User: The target is the bacterial peroxide stress regulator PerR, of the FUR family: MDDILNKYREKGFRLTPQRVSILEFLKDNTDHPTAEDIFSGIKKTHPTISLATVYNTVQALSDIGELTELTINSERKHYDPDTSVHHHIVCTTCKKIADVFVDYSESLHLPEEILSGFQVTGNHVDFSGICTGCVE

The starting nanobody, numbered sequentially along its chain, is: QVQLQESGGGLVQPGGSLRLSCAASGTILGRYSNGWYRQAPGKERELVASINFLGATKYAESVEGRFTISRDNVKNTLYLQMNSLKPEDTAMYYCRDYYTGSWGQGTQVTVSS

Here is the predicted structure of the unmutated complex.
Amino acid sequence: MDDILNKYREKGFRLTPQRVSILEFLKDNTDHPTAEDIFSGIKKTHPTISLATVYNTVQALSDIGELTELTINSERKHYDPDTSVHHHIVCTTCKKIADVFVDYSESLHLPEEILSGFQVTGNHVDFSGICTGCVE
Amino acid sequence: QVQLQESGGGLVQPGGSLRLSCAASGTILGRYSNGWYRQAPGKERELVASINFLGATKYAESVEGRFTISRDNVKNTLYLQMNSLKPEDTAMYYCRDYYTGSWGQGTQVTVSS
Repeated sequence: MDDILNKYREKGFRLTPQRVSILEFLKDNTDHPTAEDIFSGIKKTHPTISLATVYNTVQALSDIGELTELTINSERKHYDPDTSVHHHIVCTTCKKIADVFVDYSESLHLPEEILSGFQVTGNHVDFSGICTGCVE
Repeated sequence: QVQLQESGGGLVQPGGSLRLSCAASGTILGRYSNGWYRQAPGKERELVASINFLGATKYAESVEGRFTISRDNVKNTLYLQMNSLKPEDTAMYYCRDYYTGSWGQGTQVTVSS
């Protein structure tokens, strides 16, 4: 954690106790939380935290490239601390998101008229479905 | 009131096995990820194993192949089966529910001859 905190200081990220708690919540988190999820998860241990602090913190982390903002759910932004290239699926009922670690580059084909105008550098695939907890 | 109650820790010889349990009340496990963390004296708390809402599991490299996380949604209980225990596994083990951000009180595992 101390080495991680030094990394953020070197990127100009101001560290407050409340911001450190948000970083700790996000560490190892694969649930793609919303700002409201982060707020609820931290409030028990930091009861003076505000939702505004959470919003400002996730925006600051996104601005320095340490957090990926997911828009796969049109109603609310979700956040992914794993900034590596990968894909996602969202449940259209409960809006939970799961990671998809598959390379789809050979499965995705662009029309020739588009390829002639672009040097393709990557892809990003968002899937939609209904999770097993919601299929009833 | 959310409570996570760990049990199953203890003193065990190297190569032995323990099964940790975390019984939850005031929350329902499996809405988000649930996880086992551990903290040895003088070290930071580290993730040992997690299980997401779909049942997919993830393990720390140091325990992969030896530990198995599972969740019983009917009993609302999280488990950690620990096999082939080593002295390096000695730590306080904590259960976490990511939906509520809650931690258990911990259960001590000591691996010593």

All structures and effects on binding here are computed predictions, not measurements.

The first round is G30K+G101R. The binder's G30, in CDR1, grazes target K96, and its G101, in CDR3, grazes target G41. What happens?

Model: The pair ranks worse than the start. K30 finds no lasting partner, while R101 forms a salt bridge with target E24, hydrogen bonds to the S21 backbone and lies against F25 and I42. Meanwhile, binder Y32 loses its contact with target D31 and its hydrogen bond to D37, and binder E44 loses its bond to the target's M1 backbone. Fitting the arginine may shift the binder, though neither edit is tested alone. The start remains the parent sequence.

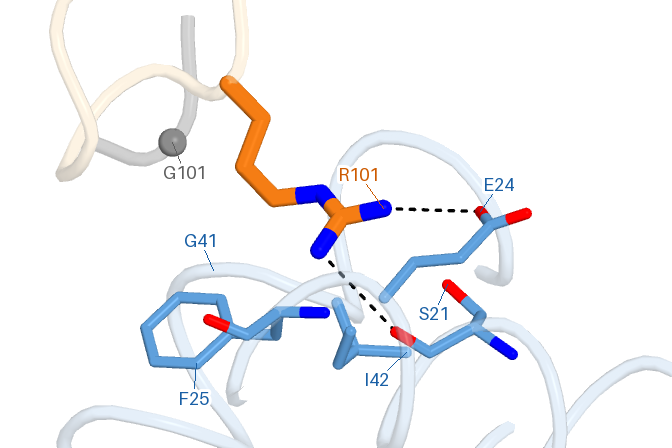
G101R near target S21, E24, F25, G41 and I42, with the old side chain gray, the new one orange and target residues blue. Each close-up shows one of several predicted models, with close polar atoms joined by dashes; the discussion ignores those that don't recur across predictions.

User: What about L54F in CDR2? The leucine only brushes target A98 and C131.

Model: The ranking hardly moves, so L54 stays. F54 rests against target K96, I97, A98 and C131, but binder F53 gives up its contact with I97. The neighboring rings may be competing for one surface.

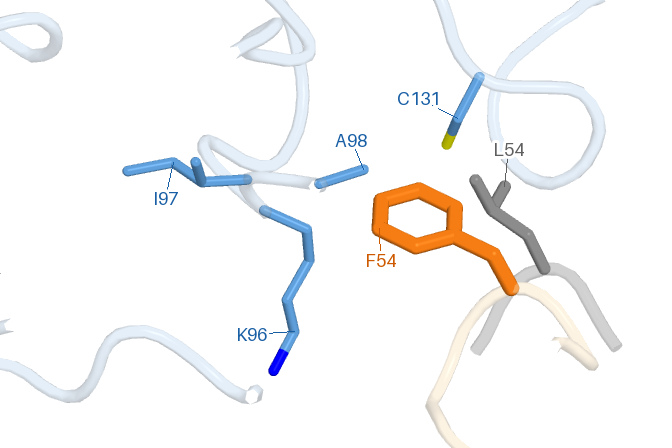
L54F beside target K96, I97, A98 and C131.

User: How does G101A fare, replacing the glycine that grazes target G41?

Model: It ranks better and becomes the parent sequence. A101 settles against target G41, and binder T100 gains a backbone hydrogen bond with target K44. A glycine in a helix leaves a shallow hollow, which the added methyl group plausibly fills.

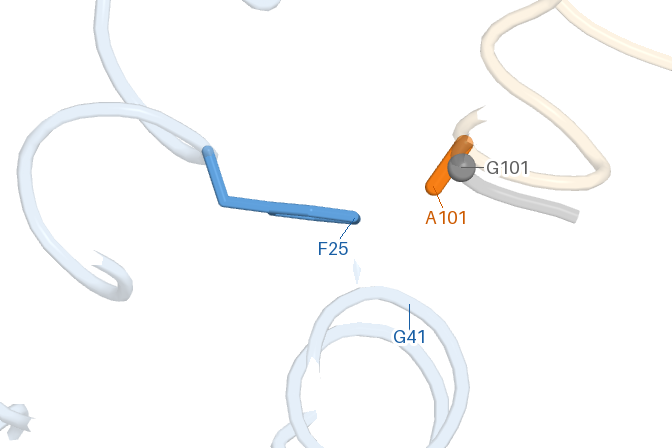
G101A beside target F25 and G41.

User: In CDR1, Y32 lies against target D31, D37 and K96 and hydrogen bonds to D37. What does Y32T do?

Model: It comes out about level with the parent sequence and is not adopted. T32 keeps only the contact with target D31, which suggests that the tyrosine's other interactions are not essential.

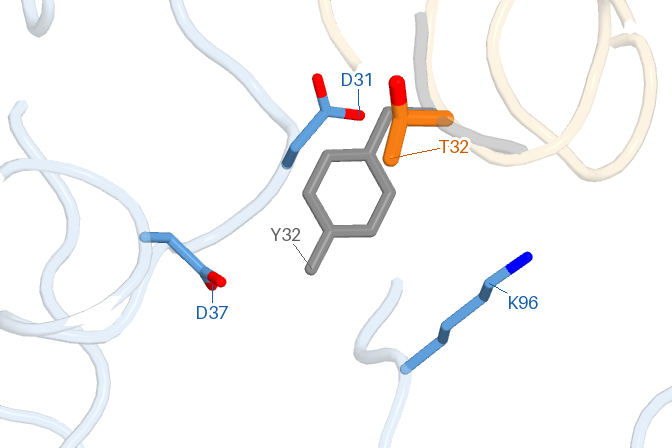
Y32T with target D31, D37 and K96.

User: And Y32Q, replacing that same tyrosine against target D31, D37 and K96?

Model: Glutamine ranks worse, so Y32 stays. Like threonine, it touches only target D31, so the contacts do not explain the difference. Its longer, more flexible side chain may cost more to hold in place.

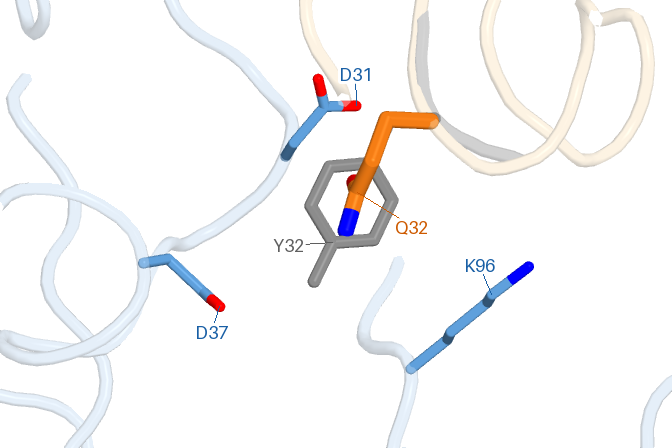
Y32Q with target D31, D37 and K96.

User: The next round is F53Q+T100W. In CDR2, F53 covers target K96, I97 and A98, while T100 in CDR3 has its backbone hydrogen bond with target K44.

Model: This variant ranks far worse and is dropped. No reliable bound arrangement is predicted, so there are no new contacts to read. Losing the ring against the target's strand could be responsible, as could crowding from the tryptophan.

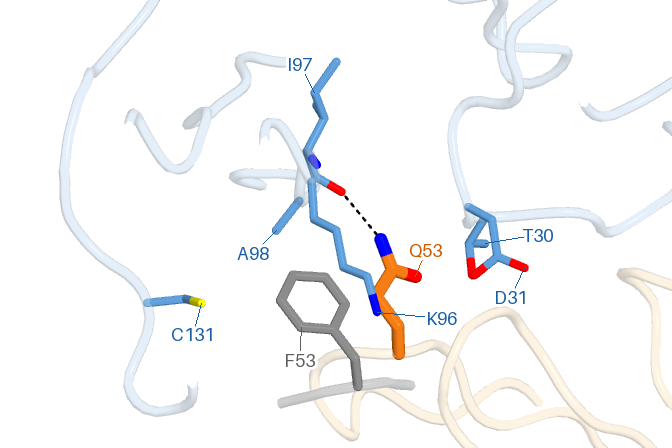
F53Q with target T30, D31, K96, I97, A98 and C131.

User: What about Y32H+F53V? Y32 meets target D31, D37 and K96, and F53 meets the target strand from K96 to A98.

Model: Together they rank far worse, leaving the parent sequence unchanged. The binder cannot be placed with confidence. Shrinking two aromatic side chains around target K96 may remove too much packing, but their effects cannot be separated.

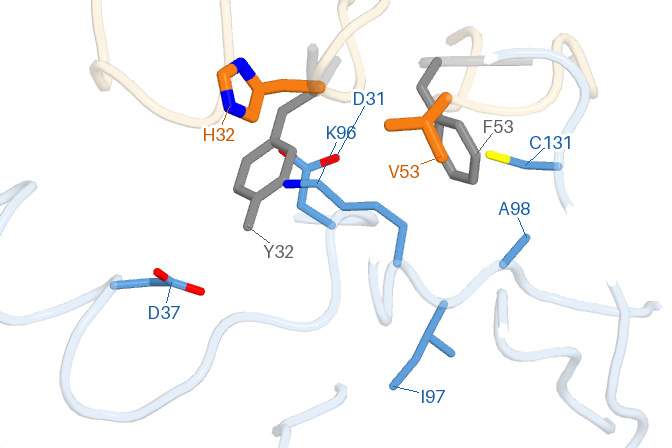
Y32H+F53V with target D31, D37, K96, I97, A98 and C131.

User: Suppose the only edit is F53R, at the ring lying on target K96, I97 and A98.

Model: That ranks far worse, and F53 is kept. No dependable complex emerges. Arginine probably suits this patch poorly because it replaces a nonpolar ring with a positive charge close to target K96.

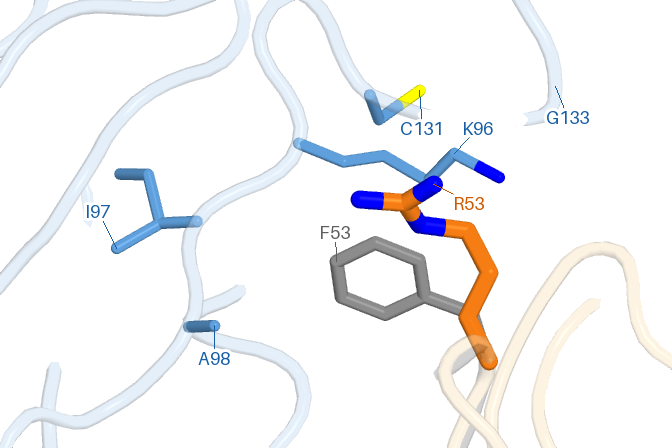
F53R laid onto the earlier design's pose, with target K96, I97, A98, C131 and G133.

User: In CDR3, Y98 rests against target N29. How does Y98F do?

Model: It ranks far better and joins G101A in the parent sequence. F98 contacts both D28 and N29 of the target, and the binder's framework Y37 gains a hydrogen bond to D28, although binder Y32 loses touch with target K96. The edit removes only a hydroxyl. That group may have been crowded or poorly satisfied, and without it the target loop can apparently sit closer.

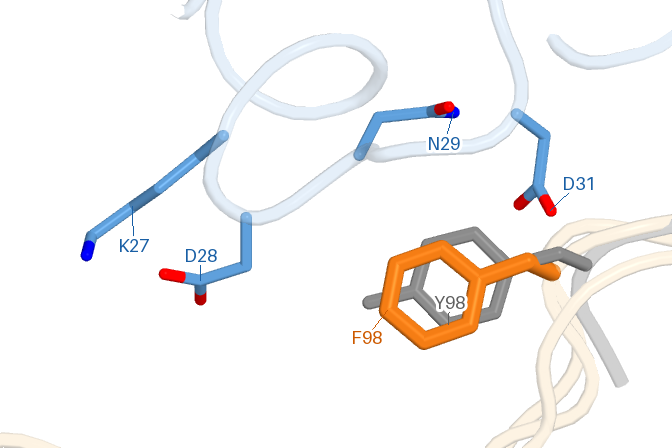
Y98F with target K27, D28, N29 and D31.

User: What does F53L do in place of the ring covering target K96, I97 and A98?

Model: Leucine ranks far worse and is discarded. The prediction gives it no trustworthy position on the target. Since leucine is also nonpolar, hydrophobicity alone seems insufficient here, and the size or flat face of the ring may matter.

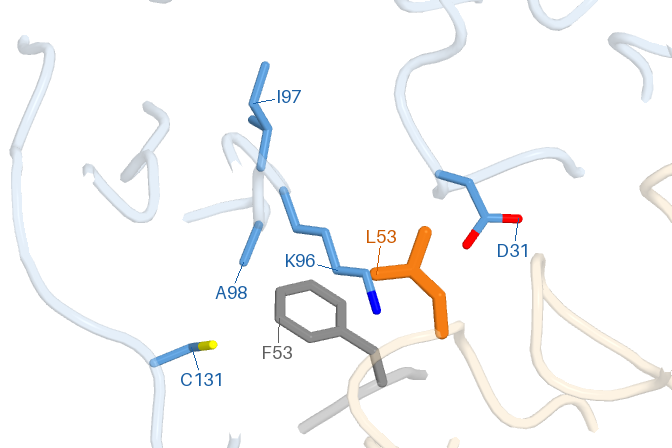
F53L with target D31, K96, I97, A98 and C131.

User: Y32 now touches target D31 and D37, still hydrogen bonding to D37. What about Y32I?

Model: The design ranks worse, so the tyrosine remains. I32 retains only the contact with target D31. Threonine has the same contact and is tolerated in an earlier parent sequence, so losing D37 is unlikely to be the whole explanation. A wholly nonpolar branch may be less comfortable among these acidic residues.

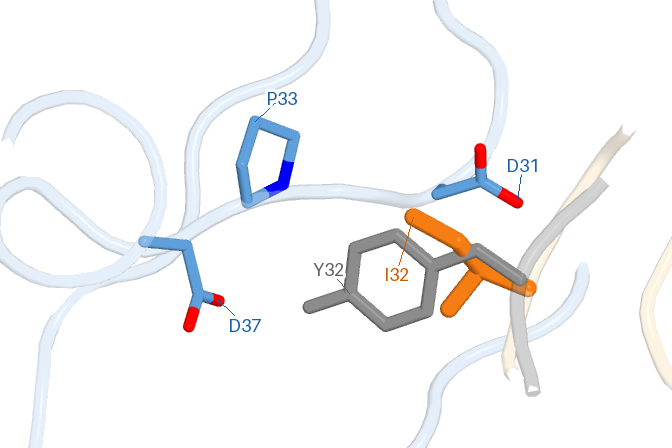
Y32I with target D31, P33 and D37.

User: And F53I, where the phenylalanine lies along target K96, I97 and A98?

Model: It ranks far worse and is set aside, with no convincing bound structure. As leucine and arginine also fall short on their own, the likeliest reading is that this strand favors a broad aromatic face.

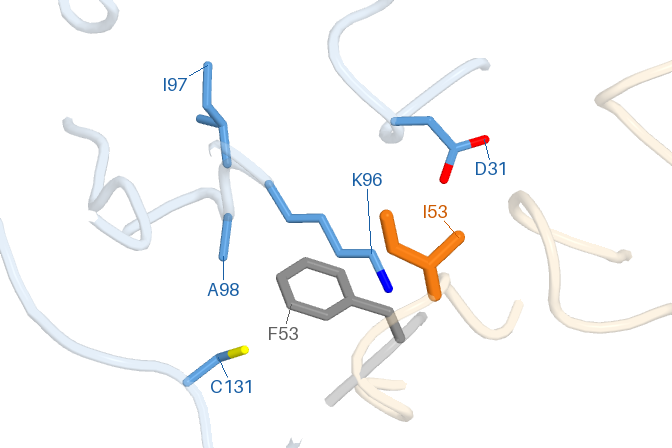
F53I with target D31, K96, I97, A98 and C131.

User: The binder's R31, in CDR1, makes a backbone hydrogen bond with target K96. What happens with R31E?

Model: The rank is essentially unchanged, and R31 stays. E31 keeps the backbone bond and adds a salt bridge to target K96. Binder Y32 regains contact with that lysine but loses its hydrogen bond to target D37. These changes may cancel, or the salt bridge may be worth little in competition with water.

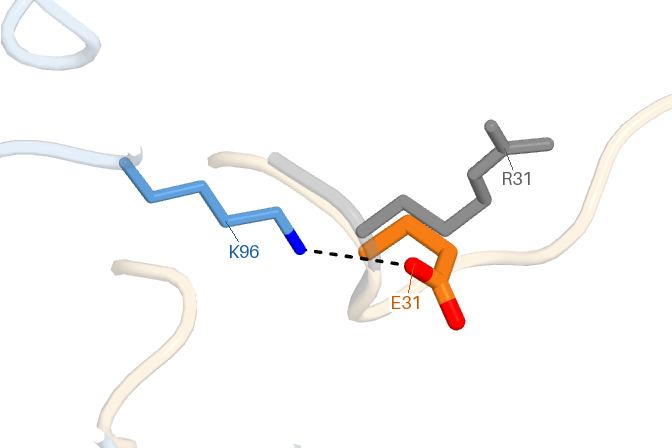
R31E beside target K96.

User: Next is Y99I+T100S in CDR3. Y99 has no consistent contact with the target, and T100 now just skims target K44.

Model: The pair ranks better, and both edits enter the parent sequence. I99 sits against target D37, while S100 lightly brushes target G41 and K44. Binder Y32 recovers its contact with target K96 and loses its hydrogen bond to D37. The new packing against the target helix is a plausible reason, but neither edit can be credited alone.

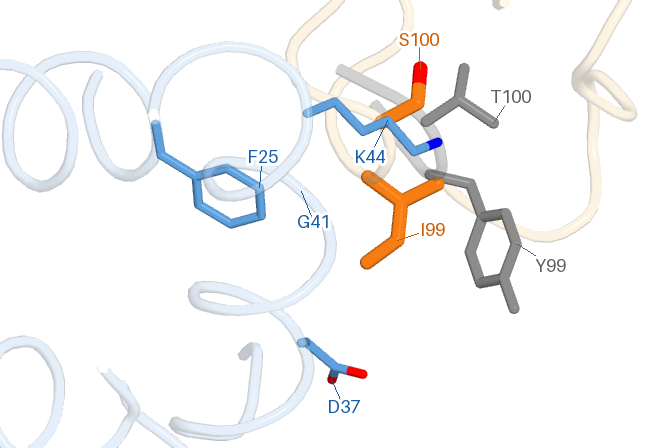
Y99I+T100S with target F25, D37, G41 and K44.

User: What about S33F+R96N? In CDR1, S33 hydrogen bonds to target T30 and D31, with a backbone bond to D31 too. The binder's R96, in CDR3, hydrogen bonds to the backbone of target E24, F25 and K27.

Model: This round ranks far worse and is not carried forward. The binder's placement becomes uncertain. Phenylalanine cannot make serine's side-chain hydrogen bonds, and asparagine probably lacks the reach to replace arginine's, so either edit could be responsible.

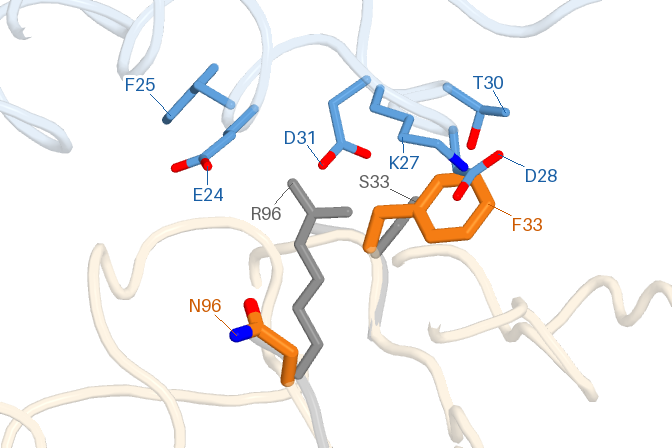
S33F+R96N laid onto the earlier design's pose, with target E24, F25, K27, D28, T30 and D31.

User: How does S33D do alone, at the serine bonded to target T30 and D31?

Model: Aspartate ranks far worse, so S33 is retained. No reliable complex is predicted. The edit likely trades a small hydrogen bond donor for a negative charge that repels target D31.

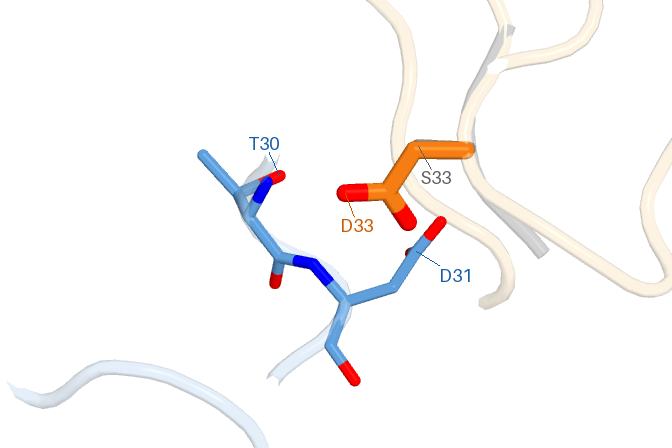
S33D laid onto the earlier design's pose, with target T30 and D31.

User: And S100R+A101P? S100 skims target G41 and K44, while A101 now rests on target F25 and G41.

Model: The combination ranks far worse and is rejected. R100 only grazes target G41, P101 keeps the alanine's contacts, and binder Y32 loses contact with target K96. Such modest changes do not explain so large a drop. Proline may strain the loop, or arginine may be repelled by target K44.

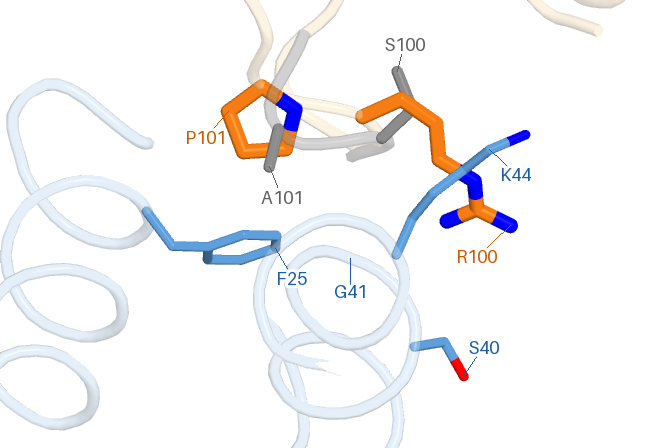
S100R+A101P with target F25, S40, G41 and K44.

User: Which design is best overall?

Model: The one carrying Y98F+Y99I+T100S+G101A, all in CDR3. It ranks far better than the start, and its interface is predicted with confidence.

Its sequence is: QVQLQESGGGLVQPGGSLRLSCAASGTILGRYSNGWYRQAPGKERELVASINFLGATKYAESVEGRFTISRDNVKNTLYLQMNSLKPEDTAMYYCRDFISASWGQGTQVTVSS

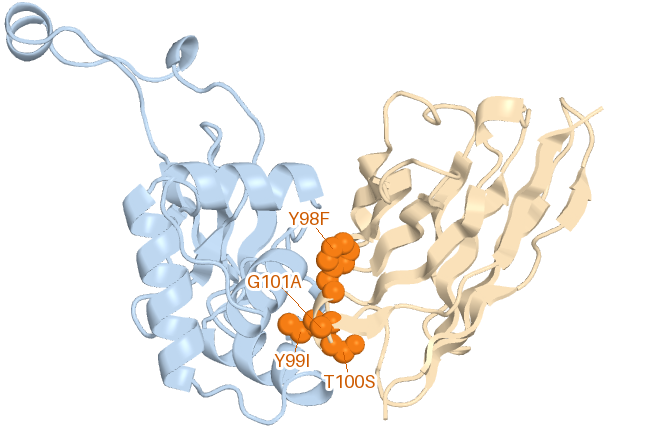
The whole final complex, with the target pale blue, the binder pale orange and side chains that differ from the start as orange spheres.

User: What does this target want from a binder?

Model: The predictions favor phenylalanine at binder position 53, against the target strand from K96 to A98, and a small hydrogen bond donor, serine, at 33, facing target T30 and D31. They also favor phenylalanine over tyrosine at 98, against target D28 and N29, and alanine over glycine at 101, against target F25 and G41. I99 and S100 are favored as a pair.

In the best model, binder R96 bonds to the target backbone at E24, F25 and K27. From the framework, Y37 and L47 meet target D28, and E44 meets the target's N-terminus. None of these is tested alone. At binder position 32, tyrosine or threonine is preferred to glutamine or isoleucine.

The predictions argue against leucine, isoleucine or arginine at 53, aspartate at 33, and the pairs G30K+G101R, S33F+R96N and S100R+A101P. Extra contacts, as with L54F or R31E, need not improve predicted binding when others are lost. What the predictions favor here is keeping F53 and S33 while refining the fit of CDR3 with uncharged side chains.